Much of this site is acidic, with carboxylates lying beside exposed aromatic and aliphatic side chains on a mostly helical surface. A binder has to cover those greasy groups without leaving the neighbouring charges short of water or polar partners. The target was a carboxymuconolactone decarboxylase family protein from the Vibrio harveyi group, and the binder was an antibody Fv.

Target sequence: MKEFGSLSERQRELISLNVANYNQCHYCVSGHTFSAKRIGLTLEECSDAQRGIAEDSGEQAMLFLSRTILERKGNISQDDIELAFYNGLTENQIIQVCAWTALNTFSNWVNNITKPKIDFPKIDII

Starting Fv: VH: EVQLVESGGGLIQPGGSLRLSCAASGLLFSFYPMSWVRQAPGKGLEWVSVIWGSGKAYYADSVKGRFTISRDNSKNTLYLQMNSLRAEDTAVYYCARQQRNDSSWGQGTLVTVSS VL: DIQMTQSPSSLSASVGDRVTITCQASQDIGNNLNWYQQKPGKAPKLLIYDVSKLHTGVPSRFSGSGSGTDFTFTISSLQPEDIATYYCQQHDMYSSTFGQGTRLEIK

A model of the two together, with the target as the first chain:
Amino acid sequence: MKEFGSLSERQRELISLNVANYNQCHYCVSGHTFSAKRIGLTLEECSDAQRGIAEDSGEQAMLFLSRTILERKGNISQDDIELAFYNGLTENQIIQVCAWTALNTFSNWVNNITKPKIDFPKIDII
Amino acid sequence: EVQLVESGGGLIQPGGSLRLSCAASGLLFSFYPMSWVRQAPGKGLEWVSVIWGSGKAYYADSVKGRFTISRDNSKNTLYLQMNSLRAEDTAVYYCARQQRNDSSWGQGTLVTVSS
Amino acid sequence: DIQMTQSPSSLSASVGDRVTITCQASQDIGNNLNWYQQKPGKAPKLLIYDVSKLHTGVPSRFSGSGSGTDFTFTISSLQPEDIATYYCQQHDMYSSTFGQGTRLEIK
């Protein structure tokens, strides 16, 4: 928990949904939607997060950064970093977005390999 | 804590040149767009210029071609080179971090352009 | 450059009054609008960002609304410490433009 203390539980779930969508993890999309709803996110917010969309400008910047990290394989530009700072992310938050993106990617790959039974409500990848 | 300290202001004749500096601390300077904002005595705020850590710079129309913003990321210092100064450039010049949701400003340095 | 037109240029009000200041952009700026407070001899202080979001530590009597080209700043119950000049600011990653300011005094 303290390792990711610069990201709220809500912010972590939004990123997890975005990453699960990017990595096409059916189990992860369903699981993270289930977890996100438990902490008060709406189905619309979860759908939007899969698309990389959030209403709050700081959360939008987190999703964009996470997707850019994935697309660029971590080789993000100076301009990408400055955009994150311009939109109000802190240094700690940027590092934790990167770390949370990597952790979820690992989890997505394991689940794509092992194909566990989906034991929560099934949610489509968007 | 972010601290921004401007220096280099003073009295200069019209047509002259002056270089302002801003020393920054308490932030990862190279990752923040930095700007200059000025305020003529008794008047409102006027944005002057911004420079990104990459070196990309943008200017208000009123100063294009006369002012050059620059930065030295190794020294955490922002600069404004002001050439061909006019009486209407007389103002307090603030160094600021250009950011959507936060406000970090220096104390300002006065530039007076007068015969 | 985007033009920001702020109204009124000055006003006087009594403690406890509701105060309203408006700002009009020359083109649609979406929600890219901030409000600043400046007291004499001090650097400006951010009050409201992205139209309606209160900056950390800003009292709830301050609020903002609007979108597109028309924006409103409100003090719900004026306090003596609110004597200042208020500015709207259009912002983006490439530029910024301030309104001309509204000087607020207590009657």

All structures and binding effects here came from computation, and none was measured. Binder residues are marked HC (heavy chain) or LC (light chain) and numbered sequentially along each chain; unmarked residues are the target's. Each step was compared with the template, meaning the best design up to then.

## Step 1: HC Q99I/R100G

In CDR-H3, HC Gln99 hydrogen-bonded to the Phe85 backbone and packed against Tyr86. HC Arg100 lay against Ser57 and Tyr86, with a backbone-to-backbone hydrogen bond to Tyr86 and another bond to Asn87. The pair was predicted to be strongly affinity-reducing. No reliable pose emerged, perhaps because neither new residue had a polar side chain for this patch.

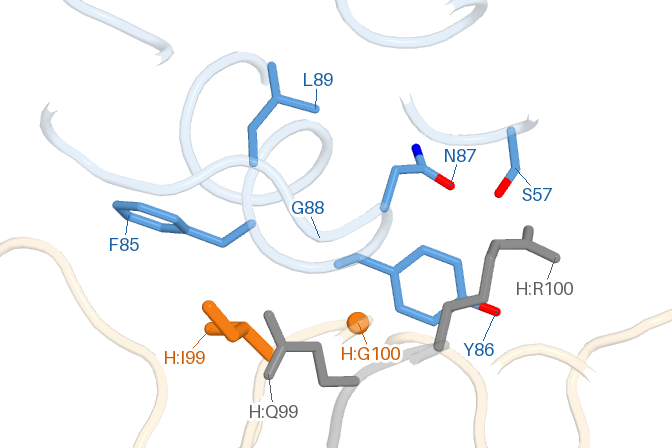
HC Q99I/R100G near target Ser57, Phe85, Tyr86 and Asn87, with old side chains gray, new ones orange and target residues blue. Throughout, dashed lines are the polar contacts of just the one model drawn; a bond that most other predictions lack is treated as absent in the text.

## Step 2: HC S54R/K56R

In CDR-H2, HC Ser54 hydrogen-bonded to Asp79 and, through its backbone, to Glu82, while HC Lys56 made a salt bridge with Asp79. Adding these swaps should leave binding about the same, by the prediction. HC Arg54 took over the salt bridge and touched Gln78, but HC Arg56 only grazed Asp79, so the charge pairing apparently just moved. The template stayed.

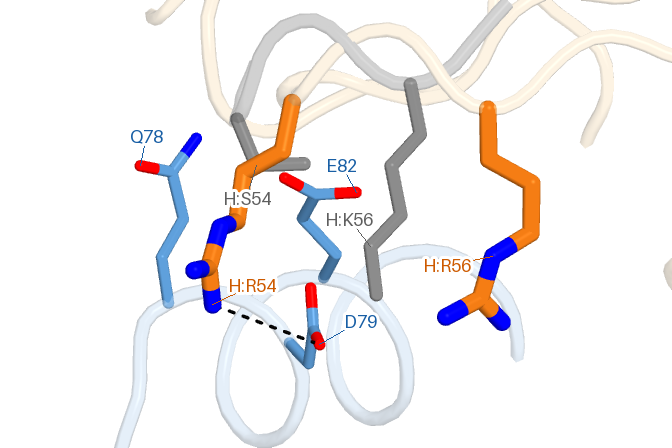
HC S54R/K56R beside Gln78, Asp79 and Glu82.

## Step 3: HC S54G/R100L

HC Ser54 served Asp79 and Glu82, and HC Arg100 spanned Ser57, Tyr86 and Asn87. The change seemed to hurt predicted binding badly, and the complex could not be placed with confidence. Both swaps removed hydrogen-bonding side chains, so either could have been responsible.

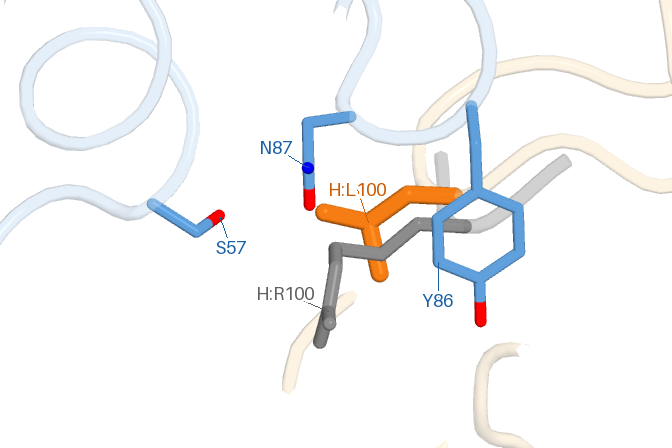
HC R100L with Ser57, Tyr86 and Asn87.

## Step 4: HC R100H

This time HC Arg100 changed alone, at its seat against Ser57, Tyr86 and Asn87. The variant was predicted to bind far worse and had no dependable pose. With the starting loops around it, the shorter, mostly neutral histidine apparently could not stand in for arginine.

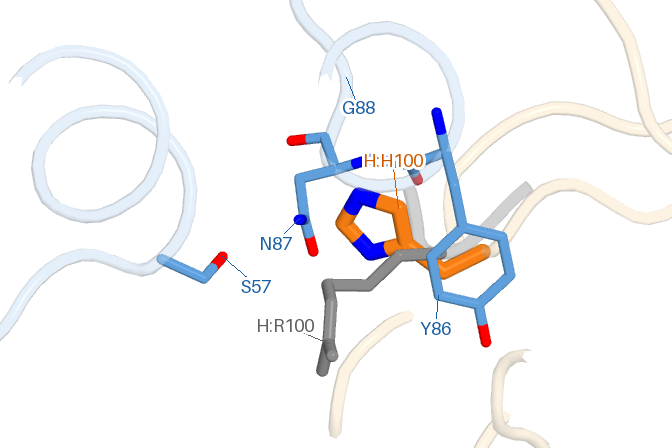
HC R100H near Ser57, Tyr86, Asn87 and Gly88.

## Step 5: HC R100Y, LC D92G

HC Arg100 and LC Asp92, in CDR-L3, both hydrogen-bonded to Tyr86 through their backbones. With these swaps, the modelled association deteriorated sharply. The pose was too uncertain to read, although backbone bonds depend on loop shape, which a bulky ring or a flexible glycine might have disturbed.

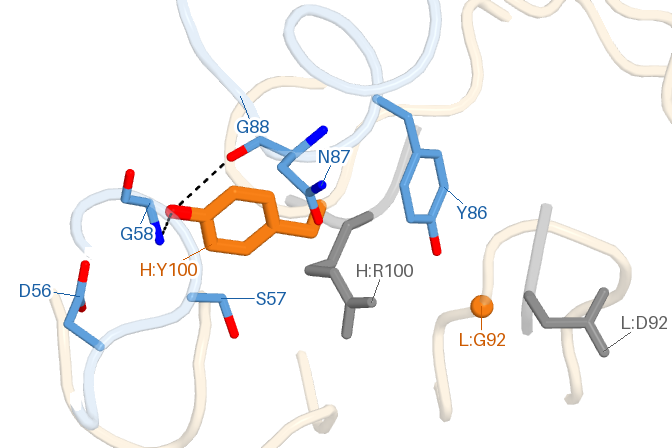
HC R100Y and LC D92G around Ser57, Tyr86 and Asn87.

## Step 6: HC P33F

HC Pro33, in CDR-H1, made only faint contact with Glu82. With phenylalanine there, the binder was expected to engage the target more readily, and this became the template. The ring packed against Glu82 and Tyr86, probably filling space that proline left open. That seemed to outweigh the loss of HC Trp52's packing on Glu82 and of the hydrogen bond from HC Arg100 to Asn87.

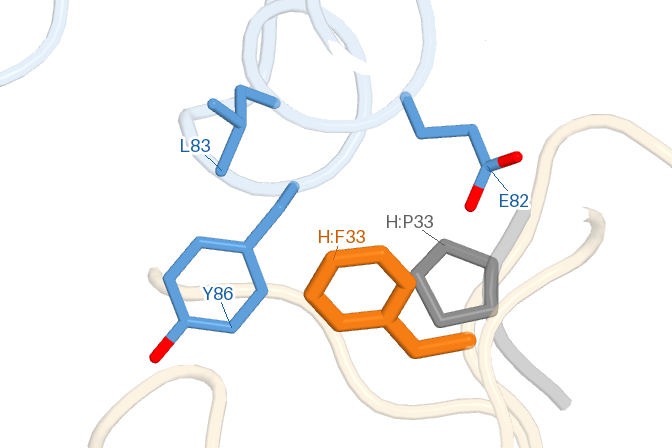
HC P33F next to Glu82, Leu83 and Tyr86.

## Step 7: HC F31I, LC H91F

HC Phe31 rested on Gln78, Ile81 and Phe85, and LC His91 hydrogen-bonded to Tyr86. The computed verdict was affinity-reducing, with no trustworthy pose. Isoleucine has less reach and phenylalanine lacks histidine's hydrogen-bonding nitrogens, but the effects could not be separated.

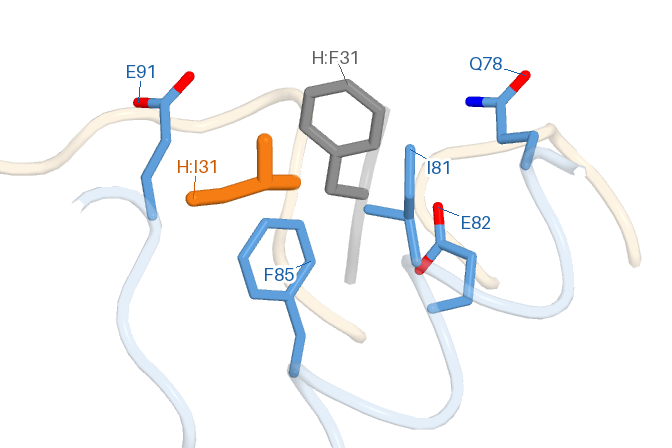
HC F31I facing Gln78, Ile81, Glu82 and Phe85.

## Step 8: HC F33P/Q99T

HC Phe33 covered Glu82 and Tyr86, while HC Gln99 bonded to the Phe85 backbone. Restoring proline and adding threonine should weaken binding, according to the model. HC Pro33 only brushed Tyr86, and HC Thr99 packed there without the bond to Phe85. HC Trp52 and LC Met93 picked up packing on Tyr86, evidently too little to compensate.

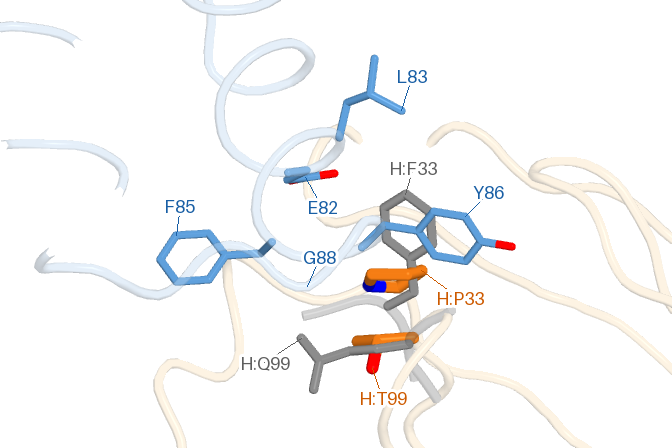
HC F33P/Q99T by Glu82, Leu83, Phe85 and Tyr86.

## Step 9: HC S30D/F31I/S54G/R100E

The HC Ser30 backbone bonded to Gln78, HC Phe31 covered Gln78, Ile81 and Phe85, HC Ser54 held Asp79 and Glu82, and HC Arg100 contacted Ser57, Tyr86 and Asn87. The change seemed to do severe harm to predicted binding, leaving no credible pose. Bringing carboxylates to an acidic surface was a plausible cause, though no swap could be blamed alone.

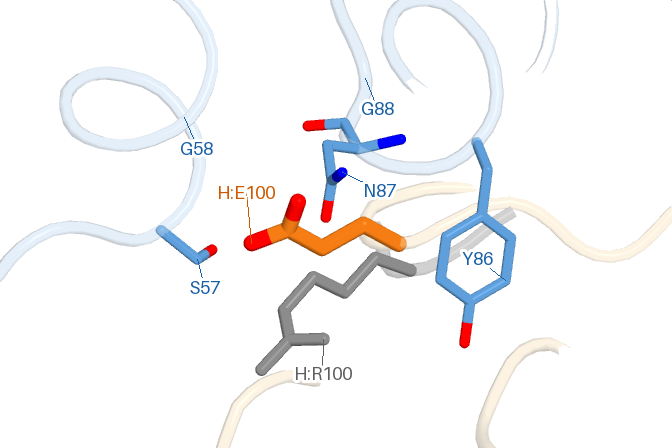
HC R100E near Ser57, Tyr86 and Asn87, with the variant laid onto the earlier design's pose.

## Step 10: HC S30R/F31Y

HC Ser30 offered its backbone to Gln78, and HC Phe31 sat on Gln78, Ile81 and Phe85. The variant probably bound better, by the calculation, and was carried forward. HC Arg30 and HC Tyr31 kept the same contacts, while HC Arg100 regained its hydrogen bond to Asn87. The local contacts did not explain the gain, although added positive charge may have suited the acidic surface.

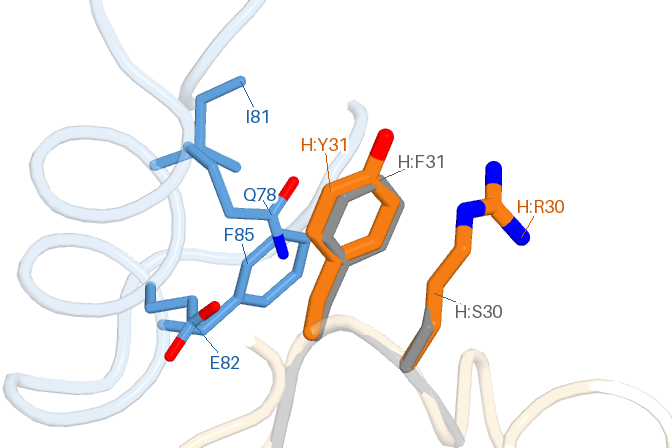
HC S30R/F31Y alongside Gln78, Ile81, Glu82 and Phe85.

## Step 11: HC Y31R, LC H91Q

HC Tyr31 packed against Gln78, Ile81 and Phe85, and LC His91 still bonded to Tyr86. With this pair, the predicted association improved, giving a new template. HC Arg31 stayed on Ile81 and Phe85, LC Gln91 only skimmed Tyr86, and HC Leu28 lost its packing on Glu91. Thinner contacts could not account for the improvement; overall charge might have contributed.

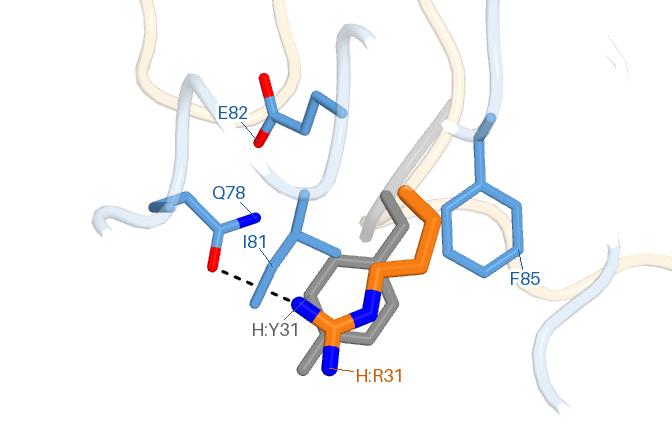
HC Y31R with Gln78, Ile81, Glu82 and Phe85.

## Step 12: HC Y32R, LC D92S

HC Tyr32 leaned on Phe85, and the LC Asp92 backbone bonded to Tyr86. After these swaps, the binder was expected to engage the target much less readily. HC Arg32 found no stable partner and LC Ser92 hardly reached Tyr86. Despite some new contacts nearby, the bonds from HC Gln99 to Phe85 and HC Arg100 to Asn87 disappeared, suggesting that CDR-H3 had been unsettled. Extra positive charge was clearly not sufficient.

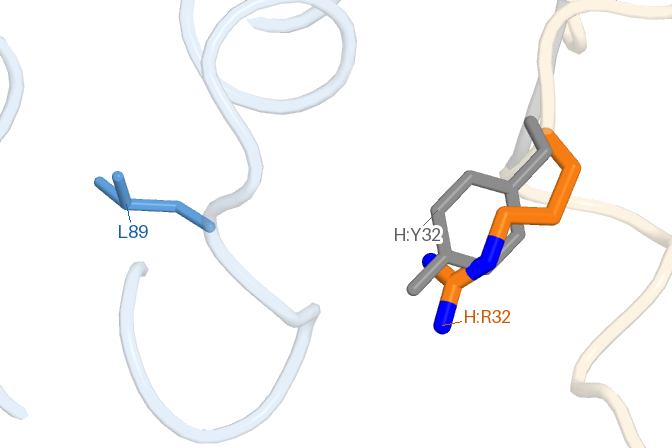
HC Y32R near Leu89, with the old binder laid onto the new pose.

## Step 13: HC L28T/G53R/Q99N/R100H

HC Leu28 was barely in contact with Phe85 and Glu91, and the HC Gly53 backbone bonded to Glu82. HC Gln99 and HC Arg100 held the stretch from Phe85 to Asn87. The set was predicted to be affinity-enhancing and became the template.

The pose shifted. HC Arg53 packed on Phe85 and formed a salt bridge with Glu91, as HC Arg30 now also did. HC Asn99 bonded to the backbones of Phe85 and Tyr86, and HC His100 preserved the bonds to Tyr86 and Asn87. HC Thr28 had no lasting contact, and HC Arg31 and HC Tyr32 left Phe85. Histidine had fared badly alone in step 4, so its fit here probably depended on the changed surroundings.

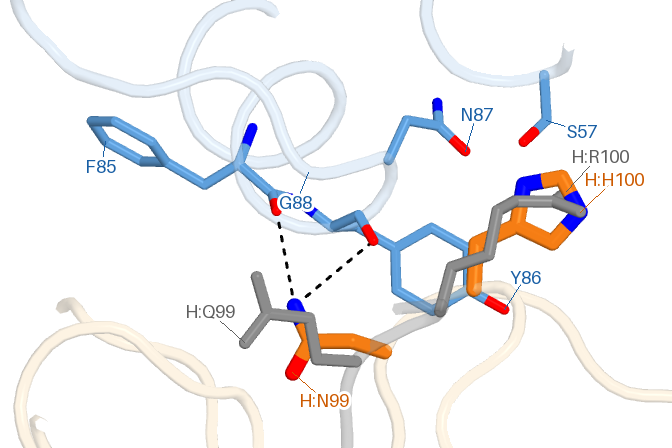
HC Q99N/R100H against Ser57, Phe85, Tyr86 and Asn87.

## Step 14: HC W52Q/R53L/N99I/H100R

HC Trp52 packed on Asp79 and Glu82, HC Arg53 paired with Glu91, and HC Asn99 and HC His100 bonded along Phe85 to Asn87. Making these swaps should loosen binding, the model indicated. HC Gln52 and HC Ile99 made only glancing contacts, and HC Leu53 packed on Glu82 and Phe85 but could not form a salt bridge. HC Arg100 kept the histidine's bonds and HC Arg31 picked up Glu91, so the lost tryptophan packing and asparagine bonds were likely costs.

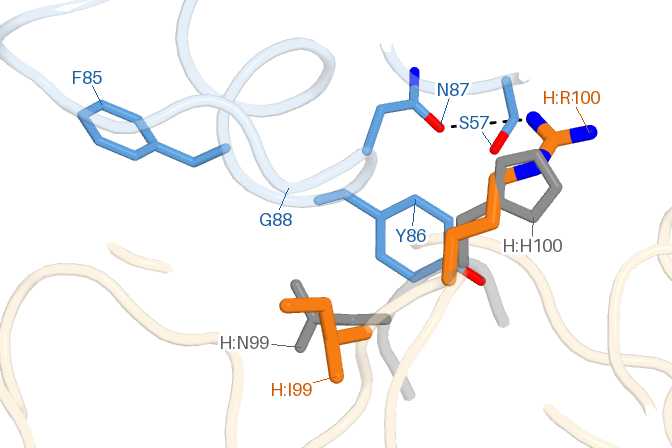
HC N99I/H100R beside Ser57, Phe85, Tyr86 and Asn87.

## Step 15: HC F33N/H100Y

HC Phe33 lay across Glu82, Phe85 and Tyr86, while HC His100 bonded to Tyr86 and Asn87. The change seemed to hurt modelled binding greatly. HC Asn33 scarcely touched the target, and HC Tyr100 kept the backbone bond to Tyr86 but lost the bond to Asn87. The links from HC Arg30 to Glu91 and HC Ser54 to Glu82 also went, suggesting that the damage spread beyond the swapped positions.

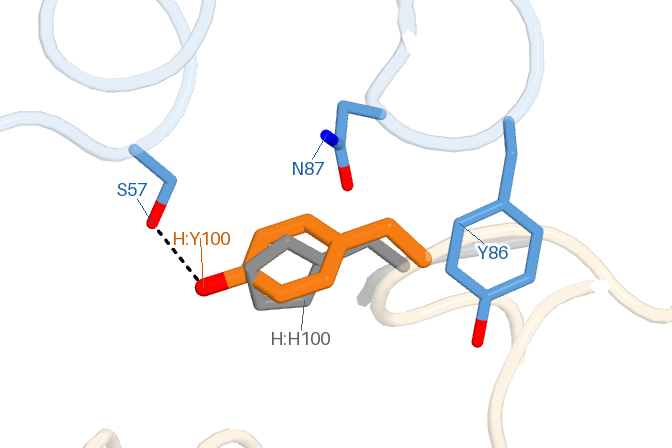
HC F33N/H100Y shown at HC position 100, near Ser57, Tyr86 and Asn87.

## The resulting design and what the site wants

The best design came from step 13 and carried HC L28T/S30R/F31R/P33F/G53R/Q99N/R100H with LC H91Q. It was predicted to bind far better than the start, with a confidently modelled interface.

Final Fv: VH: EVQLVESGGGLIQPGGSLRLSCAASGLTFRRYFMSWVRQAPGKGLEWVSVIWRSGKAYYADSVKGRFTISRDNSKNTLYLQMNSLRAEDTAVYYCARQNHNDSSWGQGTLVTVSS VL: DIQMTQSPSSLSASVGDRVTITCQASQDIGNNLNWYQQKPGKAPKLLIYDVSKLHTGVPSRFSGSGSGTDFTFTISSLQPEDIATYYCQQQDMYSSTFGQGTRLEIK

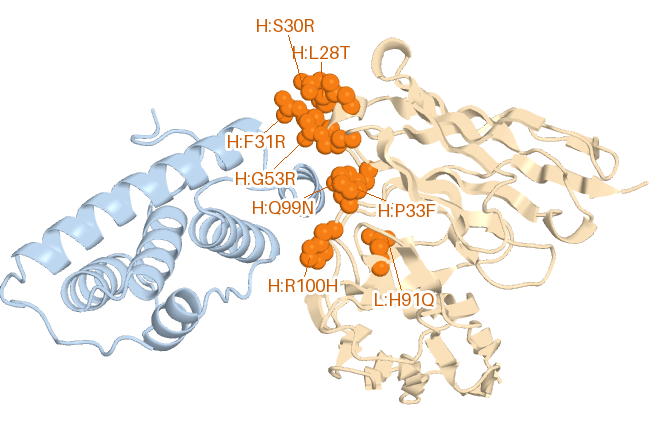
The whole final complex, with the target pale blue, the binder pale orange and side chains that differ from the start as orange spheres.

The predictions favored an aromatic ring at HC 33 over Glu82, Phe85 and Tyr86, and this was the only gain traced to a single swap. HC Trp52 packed on Asp79 and Glu82, while LC Met93 covered Leu83 and Tyr86.

The stretch from Phe85 to Asn87 favored polar partners: asparagine or glutamine at HC 99, and arginine at HC 100, or histidine in the final setting. HC Asn101 bonded to Ser57, LC Gln91 to Tyr86 and LC Lys53 to the Glu55 backbone. The acids were best met by well-placed donors, with HC Arg30 and HC Arg53 at Glu91, HC Lys56 at Asp79 and HC Ser54 at Glu82.

The predictions argued against small residues at HC 33, isoleucine or threonine at HC 99, and glycine, leucine, tyrosine or glutamate at HC 100, though all were tested alongside other swaps. They also discouraged adding acids, or arginines with no partner in reach.